Side-chain swaps in an antibody against ribosomal protein uS15

The target was small ribosomal subunit protein uS15: MYLTKEVKESIFEKHGKGKNDTGSSEGQIALFTHRINHLTEHLKNNRKDYNTERSLVMMVGKRRSLLDYLKKKDILRYRAIIKELGIRK

The starting binder was an antibody Fv: VH: QVQLVQSGAEVKKPGSSVKVSCKASGYNFEFSTVSWVRQAPGQGLEWIGGIAPLLLTENYNAKFQGRVTITVDKSTTTAYMELSSLRSEDTAVYFCARGRSLVVPRPFDVWGQGTTVTVSS VL: DIQMTQSPSSLSASVGDRVTITCKASQSVDDDLAWYQQKPGKAPKFLIYAASKLQSGVPDRFSGSGSGTDFTLTISSLQPEDFATYFCQQSDSSPFTFGQGTKLEIK

Co-folded model of the target and the binder:
């Protein structure tokens, strides 16, 4: 399982306001980034898994919406999280 | 209508670099890969590499590793291939081609018209 | 790298003939095999994917078969517009390699 309880808690501990803070923009962006990276690696070895490709597109869209919101709200936080997570634009 | 339109022919000296552009239109640029394929005069086709714009995932033929850089500009839906340290054997027609994968190249269903690159002293 | 070897290198045929071109991979590529048609001075045109599936808009006189290492492109009744060079390509593993081509000349 690529998103265990411990992995989710670690992500929100590192990027949110605590391991139980699932509502912060940075925490959710980090969670989607972890999922996106995992599915991307999966697809390199499972090139005909079209359901996973569809899920990847949806997750990238959701992360983009959060990034766009953060960029409008606070450009400095936006720049910090994309640099920290290595999100290329 | 799906189209890939490439920049014009180039004449280069050995040791220089060339950058070829590929403007895509008529489809969602982020949901397909762009690859570069070359064809030397009278020869077959050789895959150089590609990029998946969604996450900017690059994949190169090891033969060209270190000499080629493939990039995209999502705002202009344009892919670029830059080949450095040119040699006479790099003389070829360079094609861009669309693959229908989000993350890896697949068979190329749409091709650009080709860009002739000539490397001569 | 997976080598793709086509046979024959060239052939001549008449309108209405059945033409067969083969493509052999140096190791299994499953069904990740495509066929392209290329006319002089033009970009390749996509014909067949997944070894046997016909691309939309391609005439049904074109067909493909095979899996693993041995693949065949068949044109059931050759037309004047089918004069071209044909390439196979594997997309199983990087680098994605092409066959050397088969030049089809119409008498």
């Amino acid at each position: 399982m690529y998103l265990t309880k411990e992995v989710k808690e670690s992500i929100f501990e590192k990027h949110g306001k605590g391991k139980n803070d699932t509502g912060s923009s940075e925490g959710q962006i980090a969670l989607f980034t972890h999922r996106i990276n995992h599915l991307t690696e999966h697809l390199k070895n499972n090139r005909k898994d079209y359901n996973t490709e569809r899920s990847l597109v949806m997750m990238v869209g959701k992360r983009r919406s959060l990034l766009d919101y953060l960029k409008k709200k606070d450009i400095l936080r936006y720049r910090a999280i994309i640099k920290e997570l290595g999100i290329r634009k | 209508q799906v189209q890939l339109v490439q920049s014009g022919a180039e004449v280069k000296k050995p040791g220089s670099s060339v950058k070829v552009s590929c403007k895509a239109s008529g489809y969602n640029f982020e949901f397909s890969t762009v690859s570069w394929v070359r064809q030397a005069p009278g020869q077959g086709l050789e895959w150089i590499g590609g990029i998946a714009p969604l996450l900017l995932t690059e994949n190169y033929n090891a033969k060209f590793q270190g000499r080629v850089t493939i990039t995209v500009d999502k705002s202009t839906t344009t892919a670029y291939m830059e080949l450095s340290s040119l040699r006479s054997e790099d003389t070829a027609v360079y094609f861009c081609a669309r693959g229908r994968s989000l993350v890896v190249p697949r068979p190329f269903d749409v091709w650009g018209q080709g860009t002739t690159v000539t490397v001569s002293s | 790298d997976i080598q793709m070897t086509q046979s024959p290198s060239s052939l001549s045929a008449s309108v209405g003939d059945r033409v067969t071109i083969t493509c052999k991979a140096s190791q299994s590529v499953d069904d990740d095999l495509a066929w392209y048609q290329q006319k002089p001075g033009k970009a390749p045109k996509f014909l067949i994917y997944a070894a046997s599936k016909l691309q939309s808009g391609v005439p049904d006189r074109f067909s493909g078969s095979g899996s693993g290492t041995d693949f065949t492109l068949t044109i059931s009744s050759l037309q004047p517009e089918d004069f071209a060079t044909y390439f196979c390509q594997q997309s199983d593993s990087s680098p994605f390699t092409f066959g050397q081509g088969t030049k089809l000349e119409i008498k």

Binder residues are labelled VH or VL, and numbering runs sequentially along each chain. Nothing was measured in a lab: all structures and outcomes were computed.

In the starting model, VH Phe31, Leu54, Leu55 and Leu102 lay against a helical target surface comprising Ile36, Thr40, Glu53, Leu56, Val57 and Val60. VH Val103, Val104 and Arg106 met target Leu43, Lys44 and Arg47, respectively. VH Leu56 and Glu58 engaged target Arg88, while VH Glu30 formed a salt bridge with target Arg64, which also lay near the like-charged VH Lys74. VL Asp31, Asp32 and Asp92 paired with the target loop bearing Arg47 and Lys48. Each trial was compared with the reference, meaning the best design up to that point.

Trial 1. With VH L54I + L55F, the binder was predicted to hold the target far less firmly. These CDR-H2 leucines had covered target Ile36, Thr40, Leu56 and Val60, and the variant could not be placed reliably. Both new residues were hydrophobic, suggesting a problem of shape, though neither could be blamed alone.

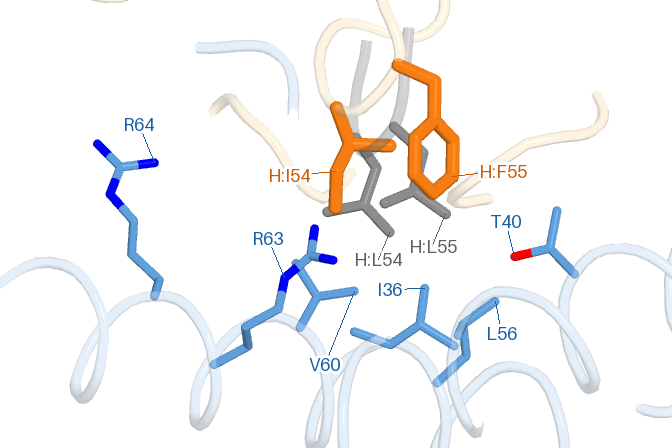
VH L54I + L55F beside target Ile36, Thr40, Leu56, Val60, Arg63 and Arg64, with old side chains gray, new ones orange and target residues blue. Each close-up shows one of several predicted models, with close polar atoms joined by dashes; the discussion ignores those that don't recur across predictions.

Trial 2. The VH L55V variant formed a tighter predicted complex and became the reference. Leucine had reached target Ile36, Thr40 and Leu56, whereas valine kept only Leu56, and neighbouring VH Leu54 gained target Val57. The shorter side chain may have let the loop settle more comfortably despite touching less itself.

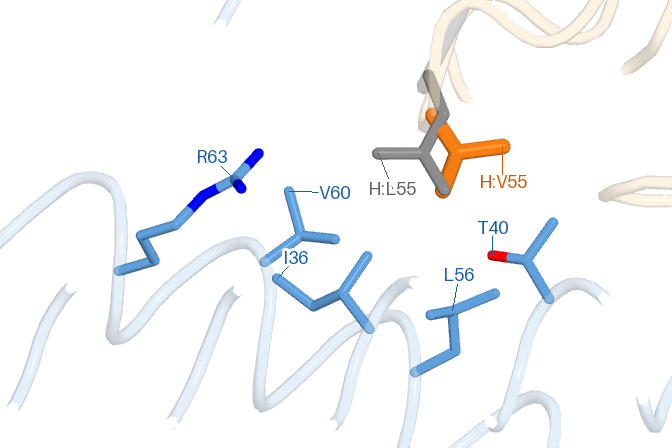
VH L55V beside target Ile36, Thr40, Leu56, Val60 and Arg63.

Trial 3. VH L102K + V103Y was computed to be strongly unfavorable for binding. In CDR-H3, VH Leu102 had rested on target Glu53 and Val57, and VH Val103 on target Leu43. No dependable arrangement emerged for the variant. The added charge, the bulky ring or both may have spoiled the fit.

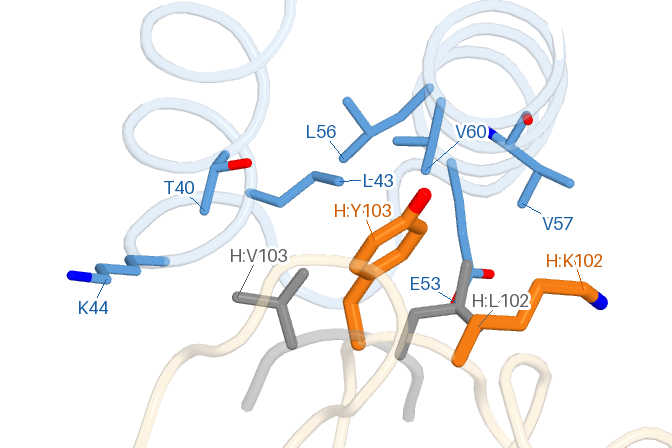
VH L102K + V103Y with target Thr40, Leu43, Lys44, Glu53, Leu56, Val57 and Val60.

Trial 4. Carrying VL D92M, the binder was expected to bind much like the reference, which was retained. Aspartate had formed a salt bridge with target Arg47, while methionine found no lasting partner. That bridge apparently added little, perhaps because VL Asp32 also offered Arg47 a negative charge.

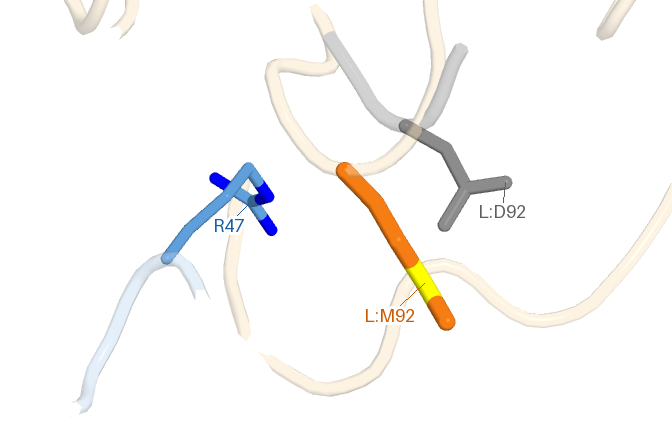
VL D92M beside target Arg47.

Trial 5. With VL S91L, the modelled binder held the target about as firmly, and the swap was not adopted. Serine had only grazed target Arg47, whereas leucine made a backbone hydrogen bond to it. The additional bond brought no evident advantage.

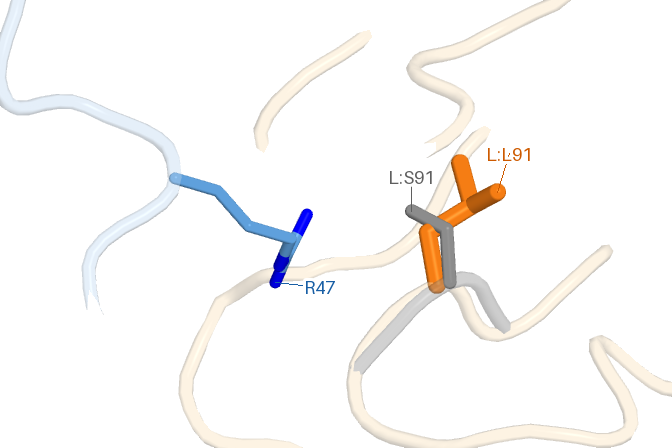
VL S91L next to target Arg47.

Trial 6. The complex with VH E30R + T57Y was predicted to be less tight than the reference. VH Arg30 lost the salt bridge to target Arg64 and merely brushed Val60. VH Tyr57 packed against target Thr40 and Lys44, which threonine had scarcely reached. The charge reversal plausibly outweighed that packing, although the swaps were not tested separately.

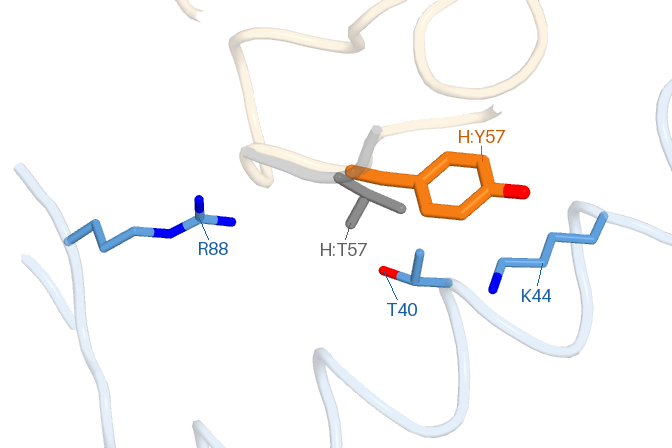
VH T57Y with target Thr40, Lys44 and Arg88.

Trial 7. VH L54N was highly unfavorable for predicted binding. Leucine had nestled against target Leu56, Val57 and Val60, and with asparagine the binder had no convincing placement. Asparagine is close in size but polar, so this patch probably offered its amide nothing in return for shedding water.

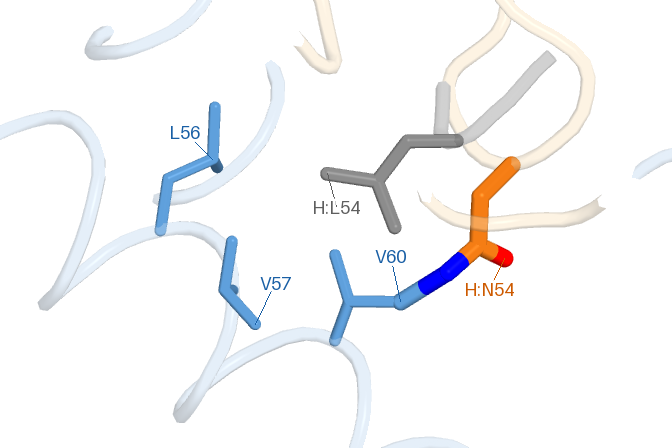
VH L54N facing target Leu56, Val57 and Val60.

Trial 8. Carrying VH E30H, the binder was computed to bind worse than the reference. Histidine, usually uncharged, made no stable contact in place of the salt bridge to target Arg64. VH Lys74 also ceased to sit near that arginine, but any relief from repulsion seemed too small to compensate.

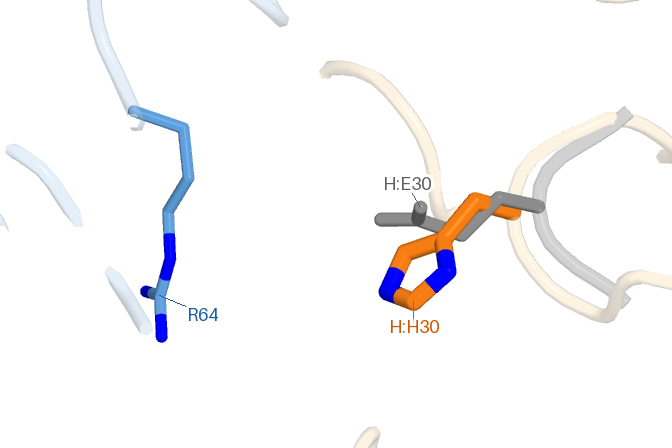
VH E30H near target Arg64.

Trial 9. With VH L56Q, the binder's predicted hold on the target weakened. Glutamine preserved leucine's backbone hydrogen bond and packing with target Arg88 and added a hydrogen bond to the backbone of target Lys89. VH Val55 also gained target Thr40. These contacts did not explain the decline.

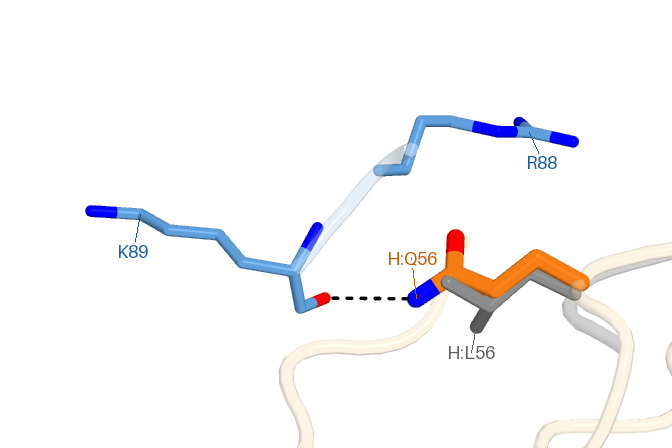
VH L56Q with target Arg88 and Lys89.

Trial 10. The VH V55M variant gave a far weaker predicted complex. Valine had sat against target Leu56, while methionine left the binding arrangement uncertain. Together with valine's advantage over leucine, this suggested limited room, in which a longer side chain fitted poorly even when hydrophobic.

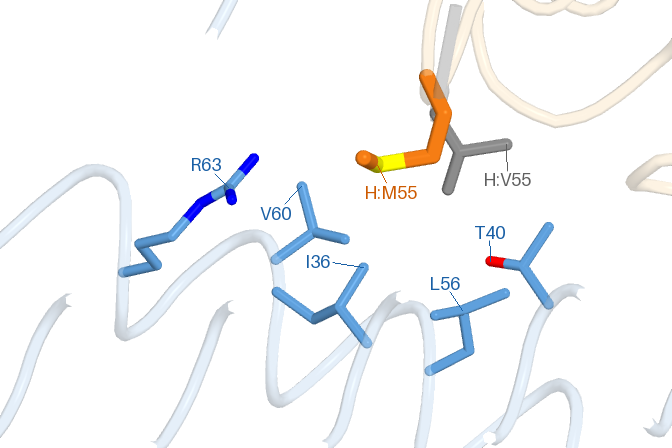
VH V55M beside target Ile36, Thr40, Leu56, Val60 and Arg63.

Trial 11. VH L102V was favorable for modelled binding and joined VH L55V in the reference. Valine retained the packing against target Glu53 and Val57 and added a backbone hydrogen bond to Glu53. VH Thr57 gained packing with target Thr40 and Lys44 and a hydrogen bond to the latter, while VH Leu54 lost target Leu56. A smaller residue may have allowed the CDR-H3 backbone to approach more closely.

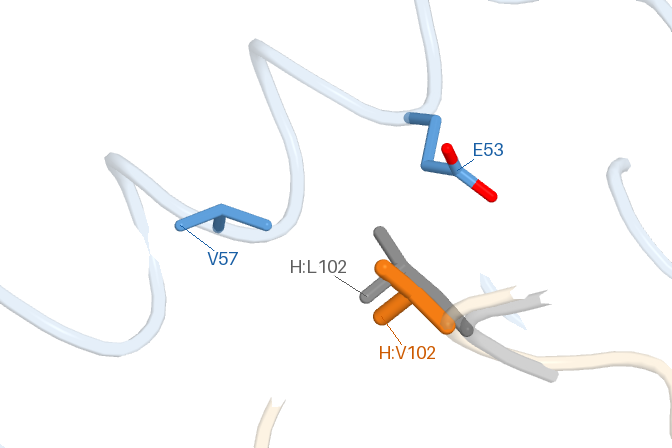
VH L102V with target Glu53 and Val57.

Trial 12. Carrying VH L54H + V102R, the binder was predicted to bind far worse. Both original residues had touched target Val57, with the leucine also on Val60 and the valine on Glu53. The variant yielded no trustworthy structure for the complex. Polar groups around these target valines were a plausible cause, though each swap's share was unknown.

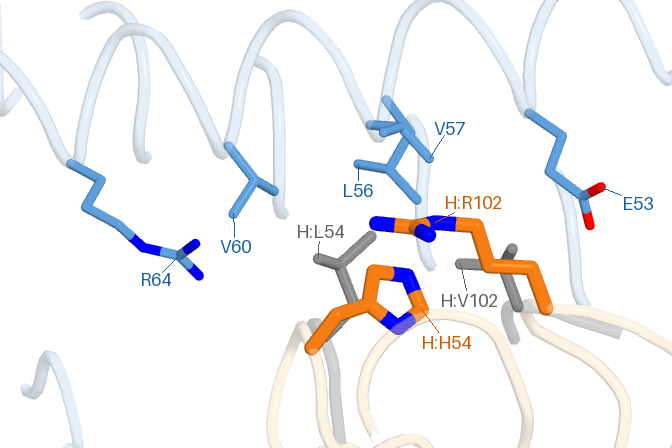
VH L54H + V102R, laid onto the earlier design's pose, with target Glu53, Leu56, Val57, Val60 and Arg64.

Trial 13. With VH E30D + V55F, the binder was expected to hold the target much less firmly. Glutamate had paired with target Arg64 and valine had touched target Leu56, but the new contacts could not be resolved. Crowding by phenylalanine would fit trial 10, although the shorter acid might also have contributed.

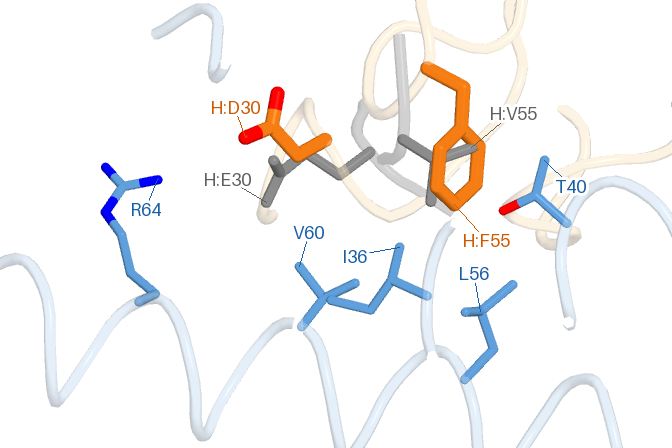
VH E30D + V55F with target Ile36, Thr40, Leu56, Val60 and Arg64.

Trial 14. The computed complex with VH L54I was less tight than the reference. Isoleucine kept target Val60 but lost Val57. Elsewhere, VH Thr57 let go of target Lys44, VH Arg106 traded packing on target Arg47 for contacts with Tyr50, and VH Val104 gained target Leu43. Isoleucine branches nearer the backbone than leucine, which may have kept it from spanning both target valines.

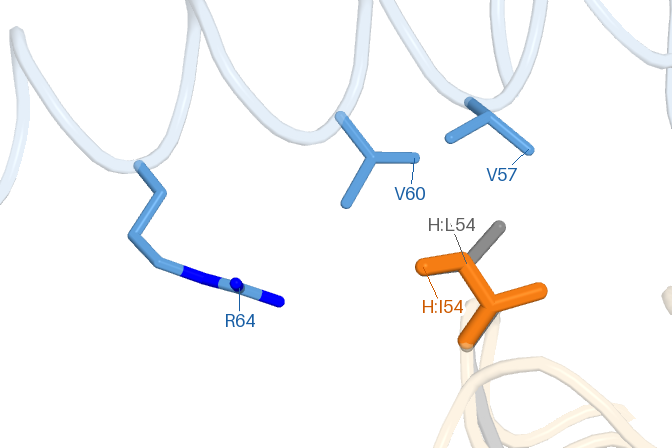
VH L54I beside target Val57, Val60 and Arg64.

Trial 15. VH F31L + VL S91L was predicted to favor binding, and both swaps entered the reference. VH Leu31 touched target Val57 as phenylalanine had, and VL Leu91 kept a backbone hydrogen bond to target Arg47 that serine had by then acquired. VH Val103 gained target Thr40, and VH Arg106 gained packing on target Tyr50 and a salt bridge to Glu53, while VH Thr57 lost target Thr40 and Lys44. The benefit may therefore have come indirectly, through CDR-H3. VL S91L had been neutral on an earlier reference, but neither swap was isolated on this one.

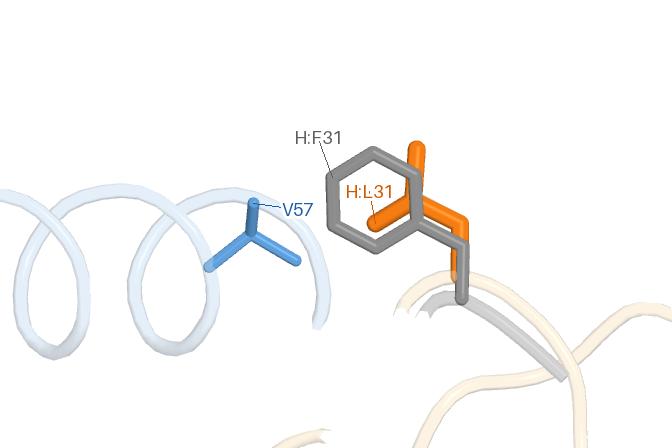
VH F31L next to target Val57.

Trial 16. Carrying VH E30D + V55L, the binder was modelled as binding worse. Aspartate maintained the bridge to target Arg64, while leucine touched target Ile36 and Val60 instead of Leu56. VH Val104 lost target Lys44, VH Arg106 lost target Tyr50, and VL Asp32 lost its bridge to target Lys48. Leucine may have displaced the binder, consistent with trial 2, but aspartate's role remained open.

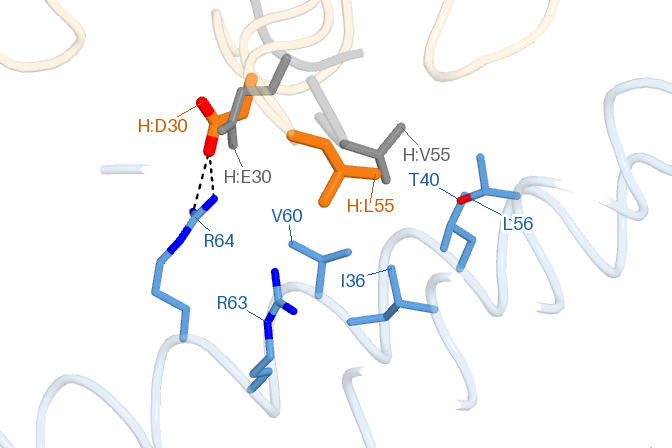
VH E30D + V55L with target Ile36, Thr40, Leu56, Val60, Arg63 and Arg64.

Trial 17. With VL D92M, the binder's predicted hold was about unchanged, and the reference stood. By now aspartate only skimmed target Arg47, and methionine did likewise. As in trial 4, this charge appeared dispensable.

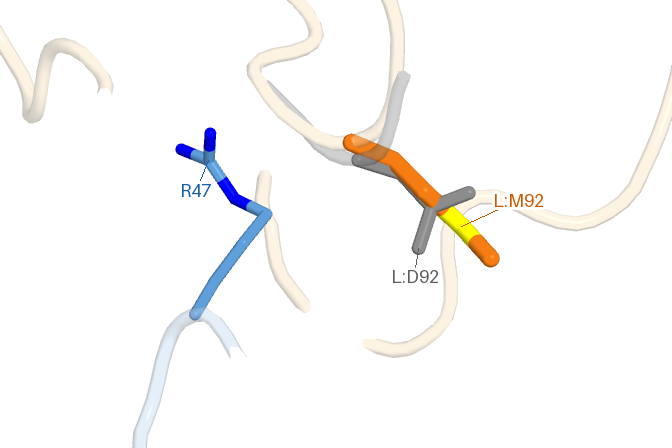
VL D92M near target Arg47.

The best design came from trial 15 and carried VH F31L + L55V + L102V with VL S91L: VH: QVQLVQSGAEVKKPGSSVKVSCKASGYNFELSTVSWVRQAPGQGLEWIGGIAPLVLTENYNAKFQGRVTITVDKSTTTAYMELSSLRSEDTAVYFCARGRSVVVPRPFDVWGQGTTVTVSS VL: DIQMTQSPSSLSASVGDRVTITCKASQSVDDDLAWYQQKPGKAPKFLIYAASKLQSGVPDRFSGSGSGTDFTLTISSLQPEDFATYFCQQLDSSPFTFGQGTKLEIK

Its predicted binding was far better than that of the start, although confidence in the modelled interface was moderate.

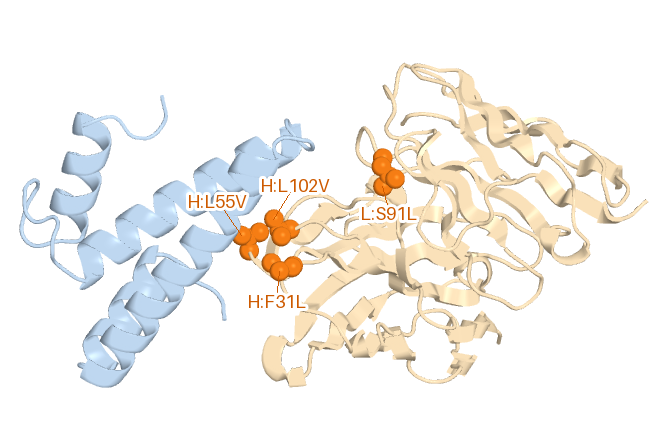
The whole final complex, with the target pale blue, the binder pale orange and side chains that differ from the start as orange spheres.

Against this target, the predictions favored compact hydrophobic side chains over the helical patch at Leu56, Val57 and Val60: leucine at VH 54 and valine at VH 55 and 102. Leucines at VH 31 and VL 91 helped as a pair, and leucine surpassed glutamine at VH 56, beside target Arg88. Around this core, they favored VH Glu30 opposite target Arg64. The best model also paired VH Glu58 with target Arg88, VH Arg106 with target Glu53, and VL Asp31 and Asp32 with target Lys48, though those positions were never varied. The predictions argued against polarity or altered branching at VH 54, side chains larger than valine at VH 55, and removing the charge at VH 30. Long basic residues at VH 102 and tyrosine at VH 103 also looked worth avoiding, though that evidence came only from paired swaps.